Mutating a minibinder against an Hpt domain

The target, an Hpt domain-containing protein from a Gemmatimonadaceae bacterium: MTDSQNAEPGDSAEQSATDDAALGRLRRFGGGKLLDEMIGLFVSTAPDRIQAARTGVDTANVAAAEMALHSLKSSSAQLGAMQMQRLSERGEQLARSGTLDGVDRIVADLEEEFARVQTWLGRSRTVEAK

The starting 86-residue minibinder: MSRRRRRRKLRKLIRLIERELEKREKSGKFPEEVEYQREFFPLLIRAYRDTKSEEKIDELMEYIASAFAEFTDIDEEEFRRELEEQ

Predicted structure:
């Protein structure tokens, strides 16, 4: 039995990496069809944004990193990938201030979080299929 | 709100969305975000047109308006005021 602080409940936006309610709204609005389309849009575009941010960091291109993180922030929030939204916002703010200090770590965290988001999205589609 | 008023509000919302996307596309500042939002909003608008529930229609309209206000970083209260104008 565990009551550990690292047990992330899916019902708290401040503690949750992902927001089931966001997917629930999309399913409520347009069923599995809308949900699948929104998931597809995010999954097909997020890797390119993460790679663009990575390239910006690796080439010391602050503007490119800002542009990529800005875009990822919006799409992540819209789908309910809230940790990706928070990481993207933090990285965008750093890049906008003219520094890439810490952004390399943020991009690495985004890469890891995107893998978790894909698992979360796969589980959400499986629940509807039942 | 009447069904006719809802349709007018949706048409105005669509016009505002397209106007802002065109403006941002011409500026060239965040082209990947514009490209994403040009895919995102039509999916929601289709869902609005397909729904038969008056409760879902109002909720979806508010969701679309909020998502657009977040995308544009404009004052949501001012945006909603403009949306309610003729």
């Amino acid at each position: 039995m565990t009551d550990s602080q690292n047990a992330e409940p899916g019902d708290s936006a401040e503690q949750s990496a992902t927001d089931d309610a966001a997917l629930g709204r999309l399913r409520r609005f347009g069923g599995g069809k809308l949900l699948d389309e929104m998931i597809g849009l995010f999954v097909s575009t997020a890797p390119d944004r993460i790679q663009a941010a990575r390239t910006g960091v690796d080439t010391a291109n602050v503007a490119a990193a800002e542009m990529a993180l800005h875009s990822l922030k919006s799409s992540s929030a819209q789908l309910g990938a809230m940790q990706m939204q928070r990481l993207s916002e933090r990285g965008e703010q750093l890049a906008r201030s003219g520094t890439l200090d810490g952004v390399d770590r943020i991009v690495a965290d985004l890469e890891e979080e995107f893998a978790r988001v894909q698992t979360w999205l796969g589980r959400s589609r499986t629940v509807e299929a039942k | 709100m009447s069904r006719r008023r809802r349709r007018r509000k949706l048409r105005k919302l669509i016009r505002l969305i397209e106007r802002e996307l065109e403006k941002r596309e011409k500026s060239g500042k965040f082209p990947e975000e514009v490209e994403y939002q040009r895919e995102f909003f039509p999916l929601l608008i289709r869902a609005y047109r397909d729904t038969k529930s008056e409760e879902k229609i109002d909720e979806l309209m508010e969701y679309i308006a909020s998502a657009f206000a977040e995308f544009t970083d404009i004052d949501e209260e001012e945006f909603r005021r403009e949306l309610e104008e003729q």

The site is mostly helical. The target offers nonpolar side chains at F29, M38, L41 and M67, and polar or charged ones at R28, R49, H70, S74 and Q78. The binder meets them with its second and third helices and the loop leading into the second.

All structures and outcomes here are computed, so experiments could tell a different story. Each round mutates the template, meaning the best binder so far, and is compared with it.

1. Q: True or false: Y36F is predicted to cost the binder some binding. A: False; predicted binding is retained. On the second helix, Y36 lies against the target's L41, T45 and S75. Phenylalanine keeps L41 and S75, while binder E33 loses its hydrogen bond to target S74. The tyrosine hydroxyl seems dispensable. The template stays.

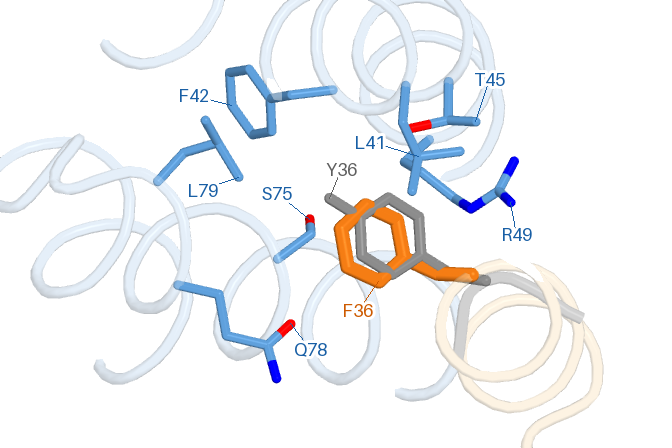
Y36F near the target's L41, T45 and S75, with the old side chain gray, the new one orange and target residues blue. In every panel, a dashed line is a polar contact in that particular model; the text counts only contacts that most of the models share.

2. Q: Is predicted binding lower or higher after K23R and Q86V? A: Neither; it is essentially the same. Position 23 is on the first helix and 86 ends the chain. Neither holds a steady target contact before or after, and neither mutation is kept.

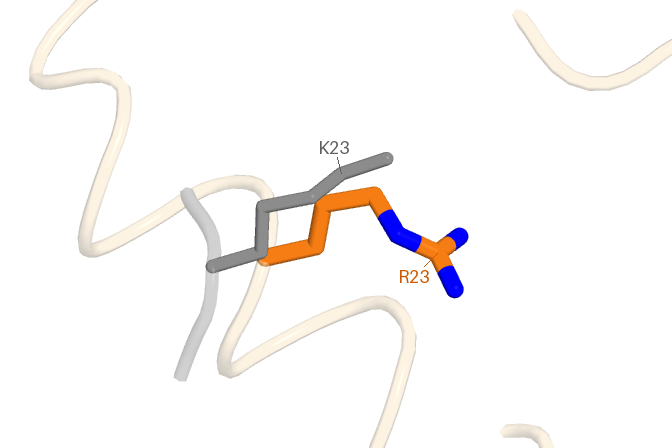
K23R, with no target residue near enough to draw.

3. Q: Would you keep the K56I variant or drop it? A: Keep it; predicted binding improves. On the third helix, K56 rests against the target's R28, and isoleucine touches both R28 and F29. A compact, branched side chain probably suits that aromatic ring better than a long, flexible one, and it removes a positive charge beside the arginine. K56I joins the template.

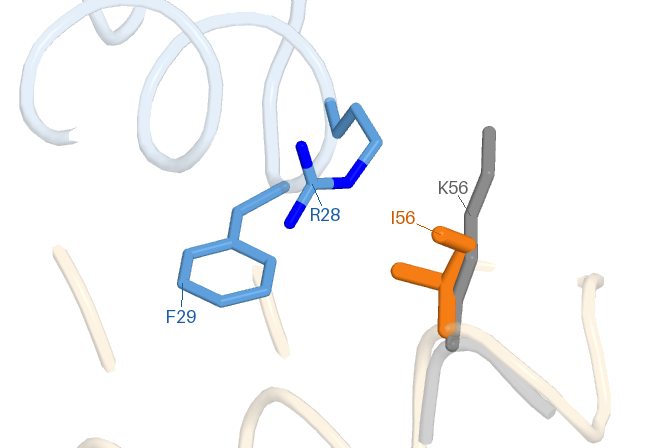
K56I beside the target's R28 and F29.

4. Q: Would F30Y with E35T hurt how the binder sticks in the model? A: No, likely no real effect. Loop residue 30 stays against the target's M67 and H70, and its new hydroxyl allows hydrogen bonds to target E66 and R96. On the second helix, T35 gives up glutamate's salt bridge to target R49, and binder I56 slips off target R28. The template is unchanged.

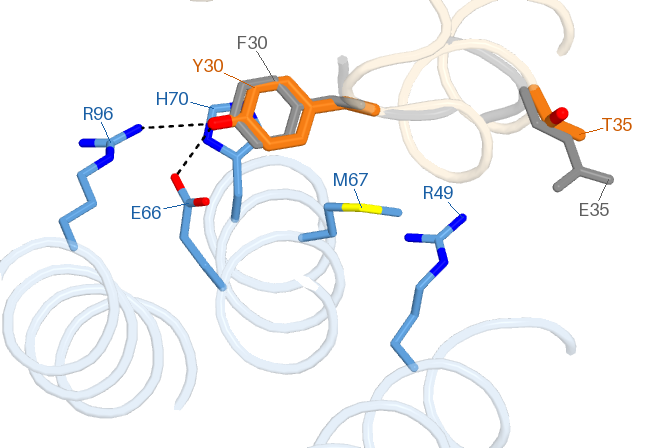
F30Y and E35T with the target's R49, E66, M67, H70 and R96.

5. Q: Is F30Y alone worth synthesizing for tighter binding? A: Probably not; predicted binding looks unchanged. Tyrosine again adds hydrogen bonds to the target's E66 and R96, while binder E32 loses its backbone hydrogen bond to target R49. The new bonds may do little more than replace bonds to water.

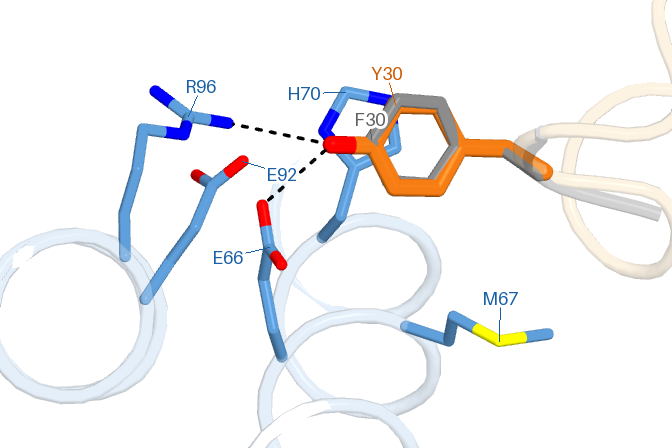
F30Y among the target's E66, M67, H70 and R96.

6. Q: F30Y plus Q37N: good idea or bad idea? A: Neither, really. Modelled binding holds steady. Y30 hydrogen-bonds to the target's E66. On the second helix, Q37 hydrogen-bonds to target Q78, which the shorter asparagine only grazes. That bond looks expendable in this pairing, and the template stands.

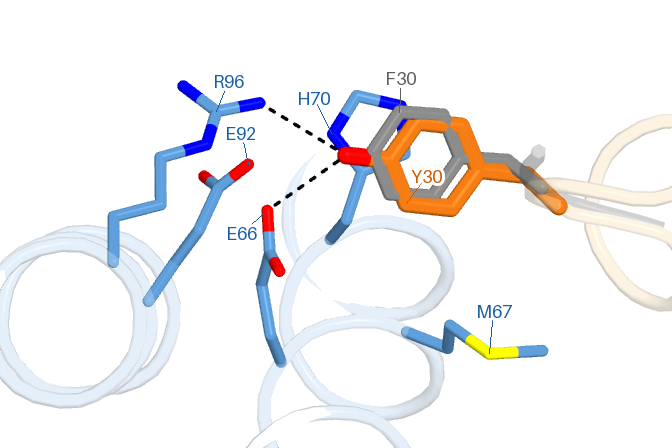
F30Y near the target's E66, M67 and H70.

7. Q: True or false: Y36T is predicted to cost the binder some binding. A: True, binding is lost in the model. Tyrosine covers the target's L41, T45 and S75, whereas threonine just brushes T45. Binder F40 picks up target L41 and binder D73 pairs with target R96, but these do not make up the loss. Since phenylalanine is tolerated, the ring's bulk is probably what counts. Y36 stays.

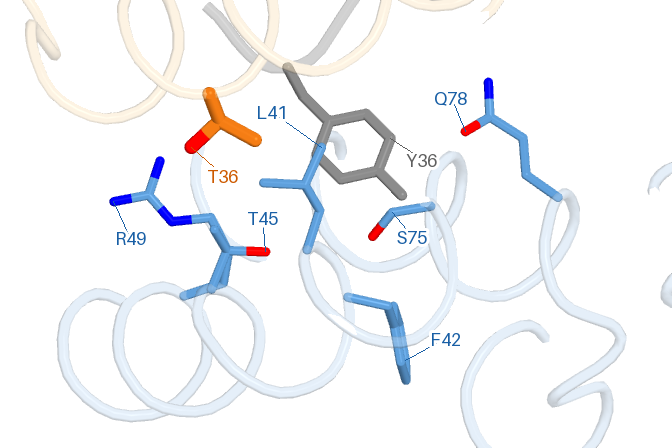
Y36T facing the target's L41, T45 and S75.

8. Q: With I56 now in the template, is predicted binding lower or higher after Y36F? A: Neither. The ring again holds the target's L41 and S75 and lets go of T45, while binder Q37 gains a hydrogen bond to target S74. Either aromatic appears to serve, and tyrosine remains.

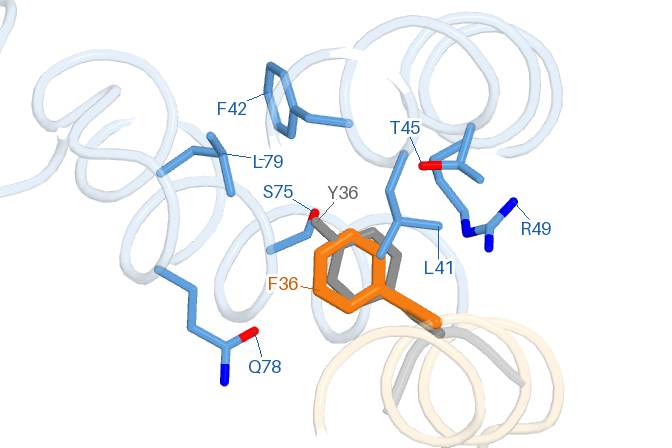
Y36F alongside the target's L41, T45 and S75.

9. Q: Would you keep K29I with F30M, or drop them? A: Either way; predicted binding doesn't shift. In the loop, position 29 loses its faint touch on the target's M67, and M30 keeps M67 but not H70. Binder P31 also leaves M67. Target R49 trades binder E32 for E33 and Y36, and binder Y63 reaches target R25. The reshuffle seems to even out, so the template stays.

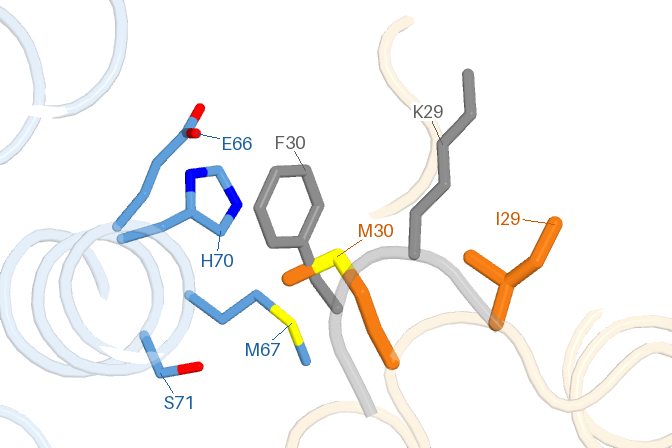
K29I and F30M near the target's M67 and H70.

10. Q: Would E35D hurt binding in the model? A: No, likely no real effect. Aspartate keeps the charge but is one carbon shorter, and the salt bridge to the target's R49 disappears. That bridge apparently contributes little. The mutation is not adopted.

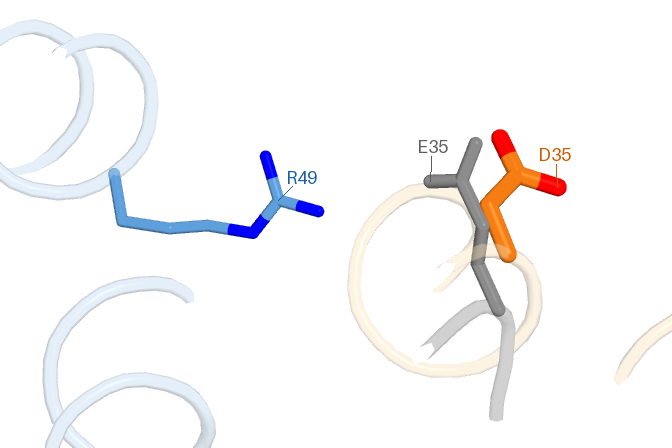
E35D and the target's R49.

11. Q: Is E32A with I56M worth synthesizing for tighter binding? A: No, it is predicted to bind worse. On the second helix, A32 keeps glutamate's packing and backbone hydrogen bond with the target's R49. M56 touches target R28 and F29, as isoleucine does. The contacts don't explain the drop, and this round cannot assign it to either mutation. Both are discarded.

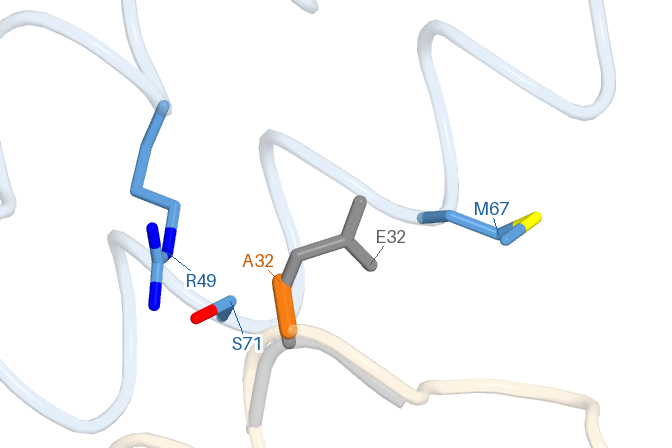
E32A near the target's R49, M67 and S71.

12. Q: F30Y plus E35K: good idea or bad idea? A: Neither; computed binding holds steady. Y30 packs and hydrogen-bonds with the target's E66 while keeping M67 and H70. Target R49 loses both the salt bridge from binder position 35 and the backbone bond from binder E32. Even a charge reversal at 35 is tolerated here, though the template stays.

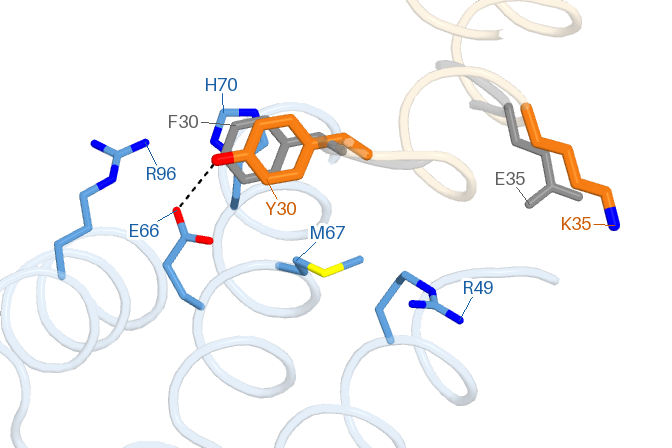
F30Y and E35K with the target's R49, E66, M67 and H70.

13. Q: True or false: I56T with E59R is predicted to cost some binding. A: False; predicted binding is retained. T56 keeps the target's F29 but loses R28. One helical turn along, E59 forms a salt bridge with target R28 and touches F29; arginine gives up both and puts like charges close together. The contacts suggest a penalty that doesn't appear, though threonine does share isoleucine's branched shape. Neither is kept.

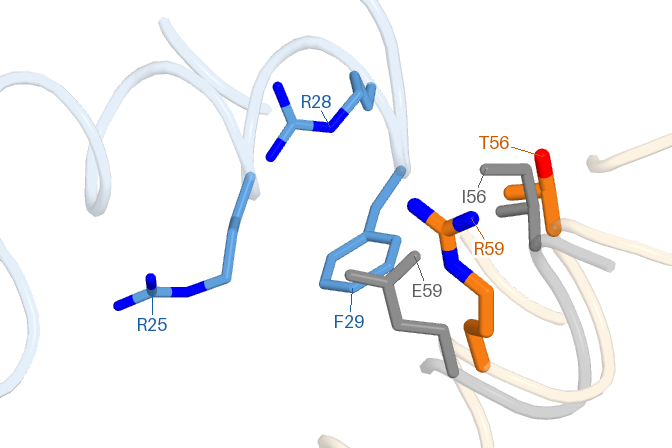
I56T and E59R by the target's R25, R28 and F29.

14. Q: Is predicted binding lower or higher after E35D and F71Y? A: Essentially the same. D35 again lacks the bridge to the target's R49, and binder E32 loses its backbone bond there. On the third helix, F71 only skims target S74 and tyrosine finds no steady partner, so little changes hands. The template carries on.

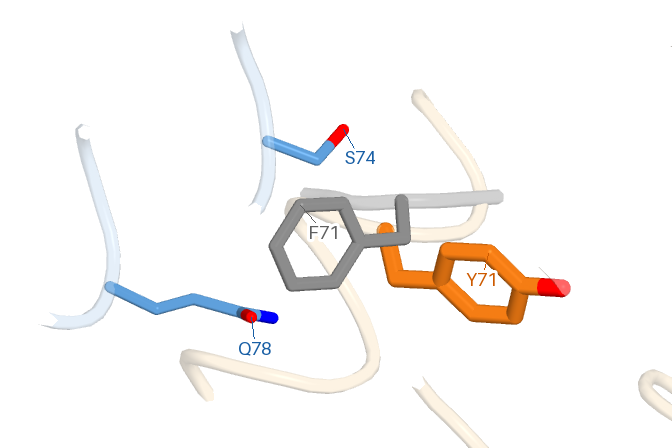
F71Y near the target's S74 and Q78.

15. Q: Would you keep or drop E32A on its own? A: Either way; predicted binding doesn't shift. Alanine preserves the packing and hydrogen bond with the target's R49, as a backbone bond needs no carboxylate. This points to I56M as the likelier cause of the loss in round 11, perhaps because methionine is long and flexible like the original lysine. E32 stays.

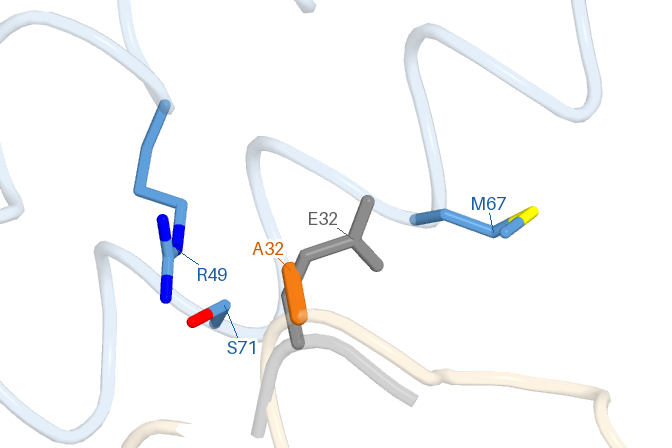
E32A beside the target's R49, M67 and S71.

16. Q: Would Y63L hurt how the binder sticks in the model? A: Yes, it is predicted to hurt. Both side chains touch the target's F29 from the third helix, so the contacts alone don't explain it. A broad aromatic ring plausibly fits against F29 better than leucine does. Y63 is retained.

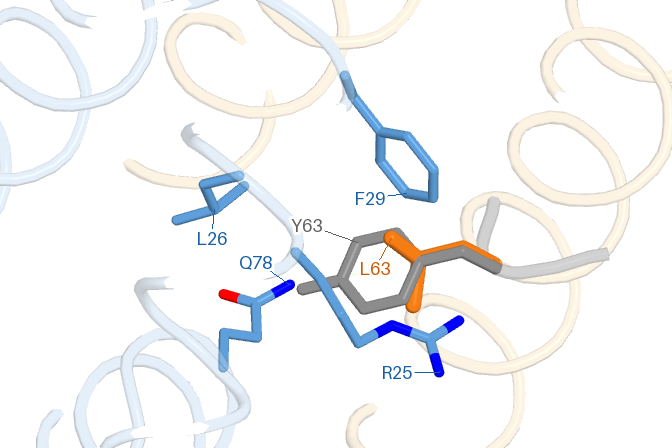
Y63L next to the target's R25, L26 and F29.

17. Q: Is F40L with F71W worth synthesizing for tighter binding? A: Yes, likely worth it; predicted binding improves. On the second helix, L40 keeps the target's M38 and swaps Q78 for L41, a natural nonpolar partner. Where F71 skims target S74, W71 makes a backbone hydrogen bond to target H70. Binder Y36 gains a hydrogen bond to target Q78, binder Y63 reaches target R25, and binder D73 forms a salt bridge with target R96. Meanwhile binder F30, P31 and E32 lose their packing against target H70, M67 and R49, respectively. The binder seems to settle differently, and neither mutation can be credited alone. Both enter the template.

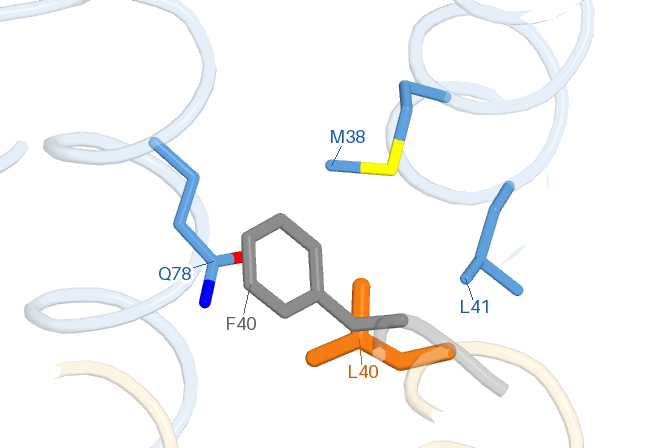
F40L with the target's M38, L41 and Q78.

18. Q: E32D: good idea or bad idea? A: Neither, really. Predicted binding holds steady. In this template E32 has no lasting target contact, and the shorter aspartate finds none either, so the template is unchanged.

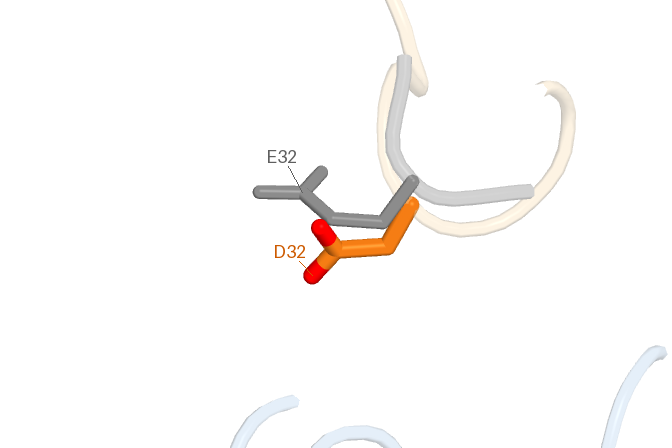
E32D, with no target residue close enough to show.

The best design comes from round 17 and carries F40L, K56I and F71W. It is predicted to bind better than the start, with a confidently modelled interface.

Its sequence: MSRRRRRRKLRKLIRLIERELEKREKSGKFPEEVEYQRELFPLLIRAYRDTKSEEIIDELMEYIASAFAEWTDIDEEEFRRELEEQ

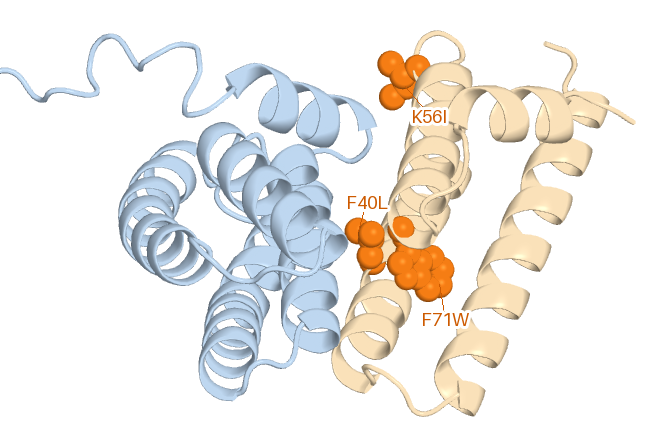
The final complex, with the target pale blue, the binder pale orange and the mutated side chains as orange spheres.

So what does this target want? The predictions favor covering two largely nonpolar patches. Around the target's F29 sit binder I56, E59, L60 and Y63, with a compact, branched side chain apparently preferred at 56 and an aromatic at 63. Along the target's M38, L41 and T45, the binder does well with an aromatic at 36 and leucines at 40 and 44. L40 is supported only together with W71, and L44 and L60 are never varied.

Polar contacts complete the modelled interface, including binder E59 with target R28, binder D73 with target R96, and binder E70 with target H70, K73 and S74. Yet extra hydrogen bonds from binder position 30 bring no predicted gain, and positions 32 and 35 tolerate losing their charge. The predictions argue against trading the ring at 36 for threonine or the ring at 63 for leucine, against the original lysine at 56 and, less directly, against methionine there.